Researcher: This site on EACC1, the effector-associated constant component from Luteipulveratus sp. YIM 133132, mixes leucines, alanines and a tyrosine with charged side chains and loop backbone. A binder must cover the nonpolar surface while giving nearby polar groups suitable partners.

The target sequence is: MEPTPIQLTIVPGSNRYDEDDERWYGQVAGLRTELASQVGLAPPSPGPPGTKGLLDETIVALGTSGAITATVEIVRMFLARDRTRTVDLVWTDAQGQERRFHATADNASDDTLTPVVESIAKQVASS

The starting design, a 68-residue minibinder, is: SIIQKILKDRYRDLFDIALAKQERIIFLEKNGLDPKEVERLKAEKKEVEKKIAIVSEQKRIVKEILAQ

Modeller: The structures are computer-generated, and every effect on binding is predicted by scoring them rather than measured. The binder's first helix supplies most of the interface, while its second reaches target Glu22. Each mutant is made from and compared with the reference, the best design so far.

Researcher: What happens on changing binder alanine 20 to aspartate?

Modeller: The mutant is inferior by the score. Ala20, in the first helix, only grazes target Leu54, and with aspartate the complex cannot be placed reliably. A charge beside that leucine may be unwelcome.

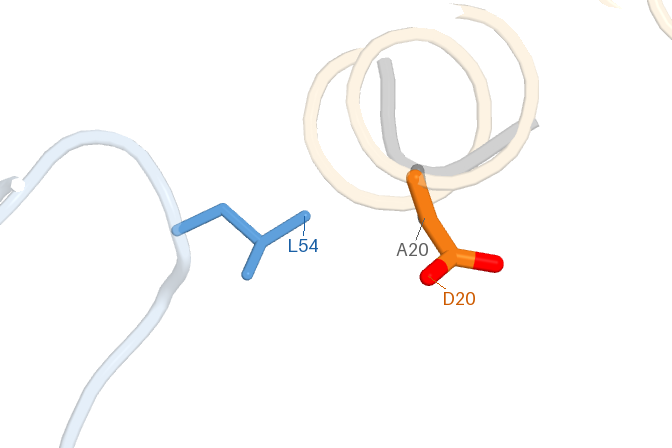
Alanine 20 to aspartate, overlaid on the reference pose near target Leu54, with the old side chain gray, the new one orange and the target blue. In every panel, a dashed line is a polar contact in that particular model; only those that persist from model to model count as bonds in the text.

Researcher: And glutamate 23 to tyrosine, in the same helix?

Modeller: By the model, it is less likely to bind. Glu23 lies against target Arg32 and Leu41 and forms a salt bridge with the arginine. Tyrosine gives no dependable pose, plausibly because it cannot supply that negative charge.

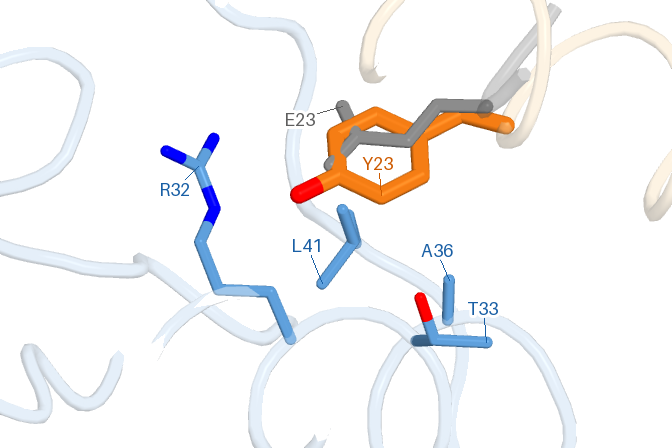
Glutamate 23 to tyrosine, with target Arg32, Thr33, Ala36 and Leu41.

Researcher: What about alanine 18 to lysine?

Modeller: This mutant is far superior by the score and becomes the reference. Neither residue at this first-helix position keeps a steady contact with the target. Elsewhere, binder Arg12 gains a salt bridge to target Asp56, while binder Glu23 loses its packing against target Arg32 but keeps their charge pairing. The effect may be indirect, since no contact at position 18 explains it.

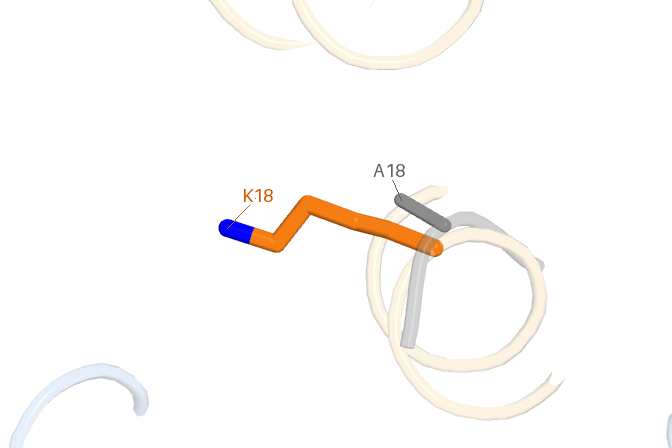
Alanine 18 to lysine, with no target residue close enough to draw.

Researcher: How does glutamate 23 to glycine fare?

Modeller: Binding is far less likely, by the model, and the pose becomes uncertain. Glycine has no side chain to pair with target Arg32 or cover Leu41, and its flexibility may also weaken the helix.

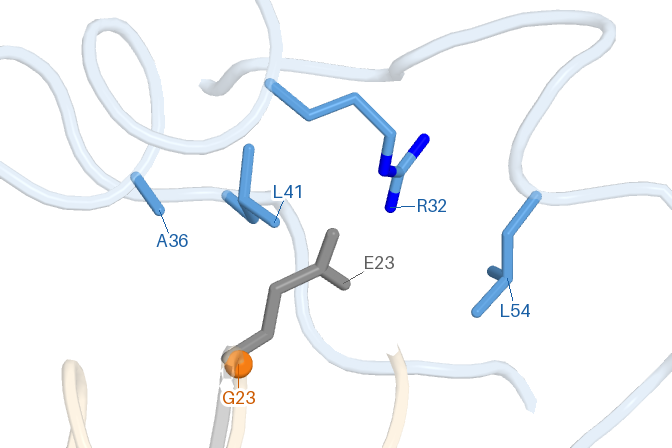
Glutamate 23 to glycine, overlaid on the reference pose near target Arg32, Ala36, Leu41 and Leu54.

Researcher: And glutamate 23 to aspartate?

Modeller: It is superior by the score, so Asp23 joins Lys18 in the reference. Aspartate keeps both the salt bridge to target Arg32 and the contact with Leu41. The shorter side chain may give up less freedom on binding, though the unchanged contacts do not settle the reason.

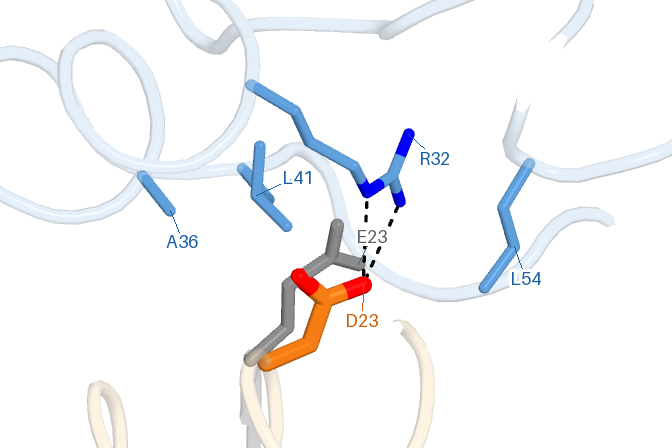
Glutamate 23 to aspartate, with target Arg32, Ala36, Leu41 and Leu54.

Researcher: What does leucine 19 to lysine do?

Modeller: The model makes this mutant far less likely to bind. Leu19, midway along the first helix, nestles against target Ala29, Leu54 and Leu55. Lysine yields no trustworthy arrangement, probably because burying a charge in that nonpolar patch is costly.

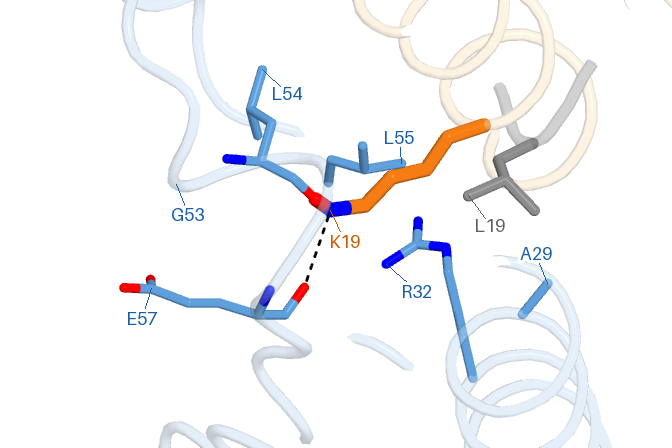
Leucine 19 to lysine, with target residues including Ala29, Arg32, Leu54 and Leu55.

Researcher: Farther along that helix, what about isoleucine 26 to asparagine?

Modeller: By the score, it is far inferior. Ile26 rests on target Thr33 and Ala36, whereas asparagine makes no lasting contact, and binder Asp23 also loses its packing against target Leu41. Isoleucine's nonpolar bulk seems to hold this stretch against the target.

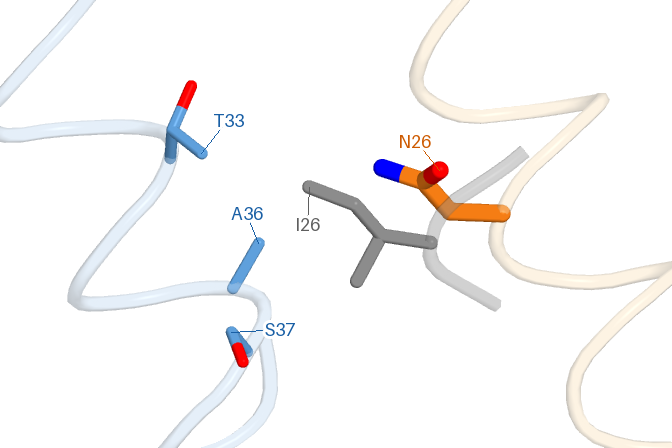
Isoleucine 26 to asparagine, with target Thr33, Ala36 and Ser37.

Researcher: And arginine 12 to alanine, earlier in the helix?

Modeller: That is much less likely to bind, according to the model. Arg12 leans on target Tyr25 and pairs with Asp56. Alanine only brushes the tyrosine and cannot form the salt bridge, so both losses may contribute.

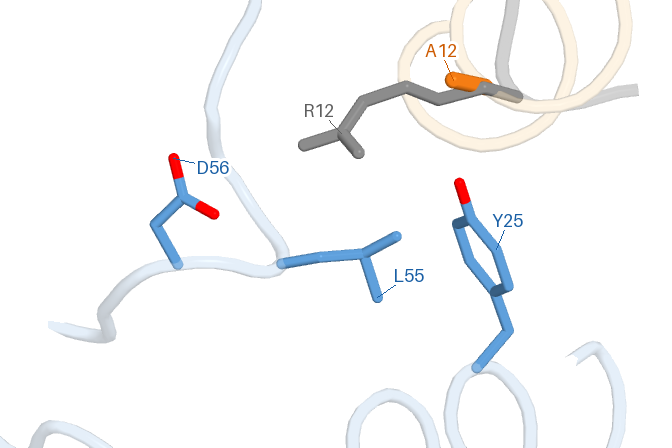
Arginine 12 to alanine, with target Tyr25, Leu55 and Asp56.

Researcher: What comes of isoleucine 26 to lysine?

Modeller: The score rates it far inferior. Where isoleucine covers target Thr33 and Ala36, lysine leaves the binder without a reliable placement. As with asparagine, a polar group appears to be a poor substitute for compact hydrocarbon.

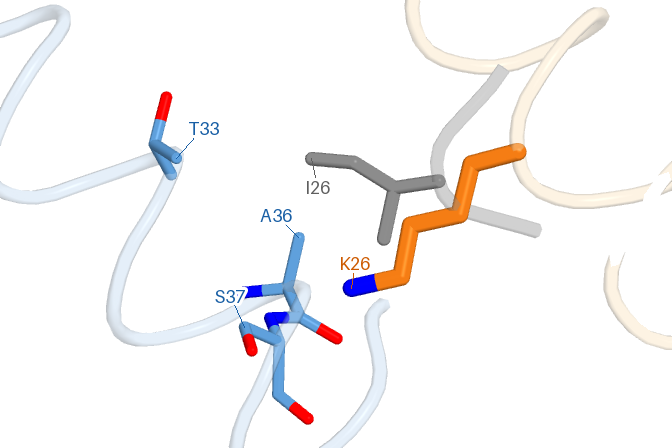
Isoleucine 26 to lysine, with target Thr33, Ala36 and Ser37.

Researcher: In the second helix, what about lysine 59 to glutamate?

Modeller: By the model, binding becomes far less likely. Lys59 forms a salt bridge with target Glu22, and no convincing pose emerges once its charge is reversed. Attraction presumably turns into repulsion in this acidic region.

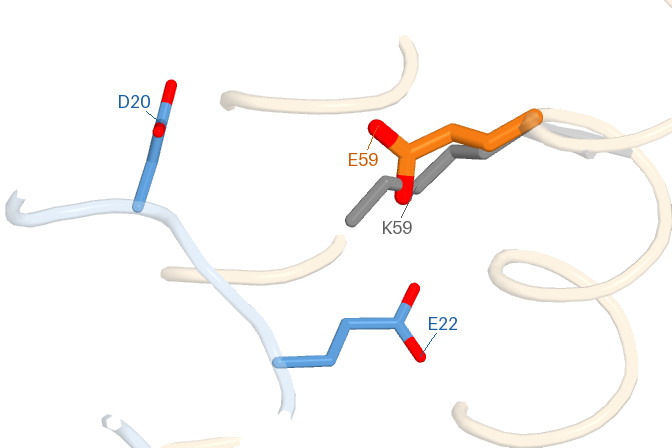
Lysine 59 to glutamate, overlaid on the reference pose near target Asp20 and Glu22.

Researcher: And serine 56 to arginine, in that same helix?

Modeller: The mutant is far inferior by the score. Ser56 hydrogen-bonds to target Glu22, while arginine packs against it and forms a salt bridge. Those apparently useful contacts do not explain the decline, though accommodating a long, charged side chain beside binder Lys59 may carry a cost.

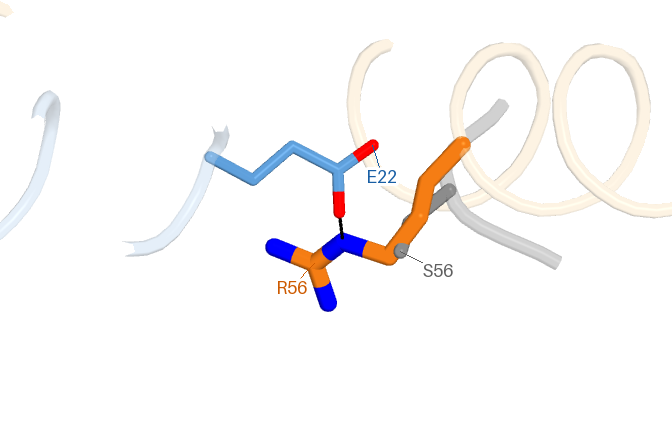
Serine 56 to arginine, with target Glu22.

Researcher: How about arginine 12 to tyrosine?

Modeller: The model finds it far less likely to bind. Arginine's contacts with target Tyr25 and Asp56 give way to an uncertain pose. Taken with the alanine mutant, this suggests that bulk alone is insufficient and that positive charge or reach matters.

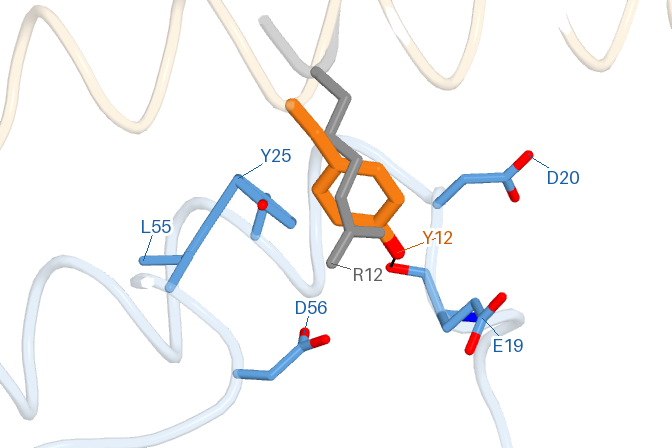
Arginine 12 to tyrosine, with target residues including Tyr25, Leu55 and Asp56.

Researcher: What does serine 56 to lysine give?

Modeller: An inferior design, by the score. Lysine trades serine's hydrogen bond for packing and a salt bridge with target Glu22, and binder Arg12 gains contact with target Leu55. Both long, basic replacements add contacts yet fall behind, suggesting that a small polar residue fits better.

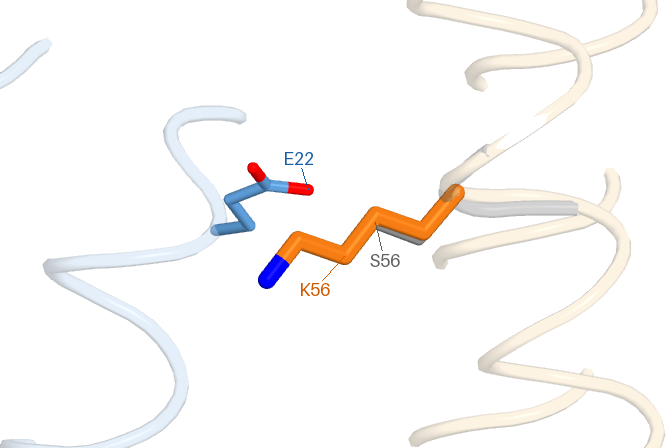
Serine 56 to lysine, with target Glu22.

Researcher: Back in the first helix, what about tyrosine 11 to phenylalanine?

Modeller: It is less likely to bind, by the model. Both rings sit against target Glu22 and Tyr25, so the contacts leave the difference unexplained. Tyrosine's hydroxyl may suit these partly polar surroundings.

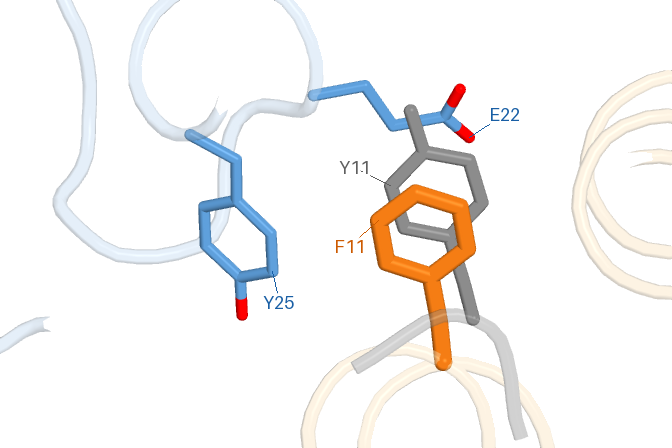
Tyrosine 11 to phenylalanine, with target Glu22 and Tyr25.

Researcher: And leucine 19 to arginine?

Modeller: This one is far inferior by the score. No credible pose replaces leucine's fit against target Ala29, Leu54 and Leu55. Arginine and lysine together suggest that this patch tolerates a positive charge poorly.

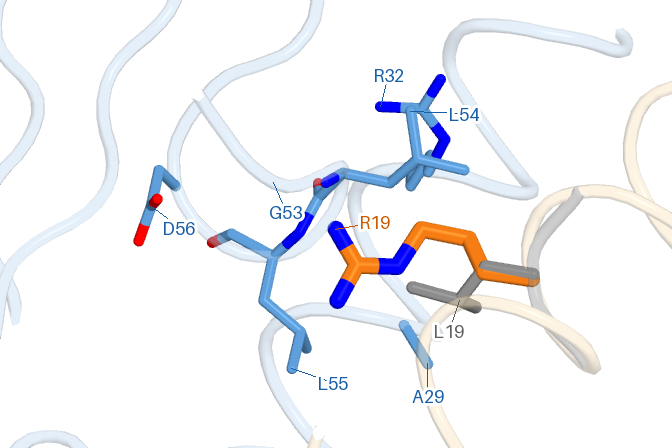
Leucine 19 to arginine, overlaid on the reference pose near target Ala29, Arg32, Leu54 and Leu55.

Researcher: What happens with isoleucine 26 to leucine?

Modeller: Binding is less likely, according to the model. Leucine retains the contact with target Thr33 but loses the one with Ala36. It costs less than asparagine or lysine, so nonpolar character probably helps, with isoleucine's branching providing the closer fit.

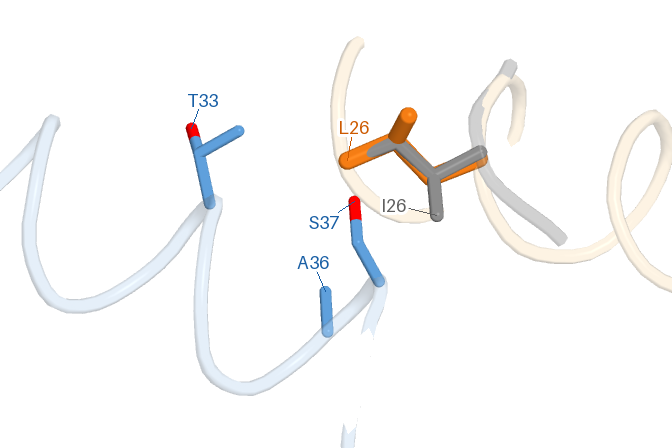
Isoleucine 26 to leucine, with target Thr33, Ala36 and Ser37.

Researcher: And aspartate 16 to glutamate?

Modeller: The mutant is more likely to bind, by the model, and becomes the reference. Asp16, in the first helix, only skims the target loop at Gly53, Leu54 and Leu55. Glutamate settles against these residues and hydrogen-bonds to the backbone of Leu54 and Leu55. Its extra methylene apparently brings the carboxylate within reach.

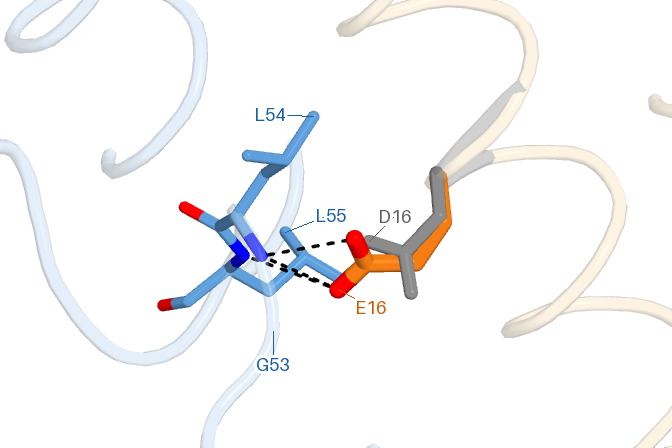
Aspartate 16 to glutamate, with target Gly53, Leu54 and Leu55.

Researcher: Which design is best overall?

Modeller: The one combining alanine 18 to lysine, glutamate 23 to aspartate and aspartate 16 to glutamate. It is far superior to the start by the score, and its interface is predicted with confidence.

Its sequence is: SIIQKILKDRYRDLFEIKLAKQDRIIFLEKNGLDPKEVERLKAEKKEVEKKIAIVSEQKRIVKEILAQ

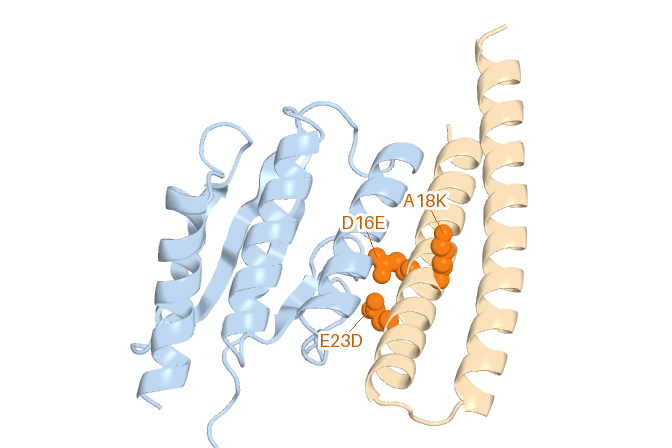
The final complex, with the target pale blue, the binder pale orange and the changed side chains, Glu16, Lys18 and Asp23, as orange spheres.

Researcher: So what does this target want from a binder?

Modeller: The predictions favor a nonpolar strip, with binder Leu19 against target Ala29, Leu54 and Leu55, and branched Ile26 against target Thr33 and Ala36. Around it they favor complementary charges: binder Arg12 for target Asp56, Asp23 for target Arg32, and Lys59 for target Glu22. Binder Phe15 adds packing, Lys8 pairs with target Asp20, and Lys30 bonds to target backbone, though no mutant tests these three.

Side-chain length also counts in the model, which prefers the longer acid at binder position 16, the shorter acid at 23 and small serine at 56. It also prefers tyrosine to phenylalanine at 11, and lysine to alanine at 18 despite the lack of a steady contact. The predictions argue against positive charge at 19, aspartate at 20, polar residues at 26, long basic residues at 56, and giving up the salt bridges at 12, 23 or 59.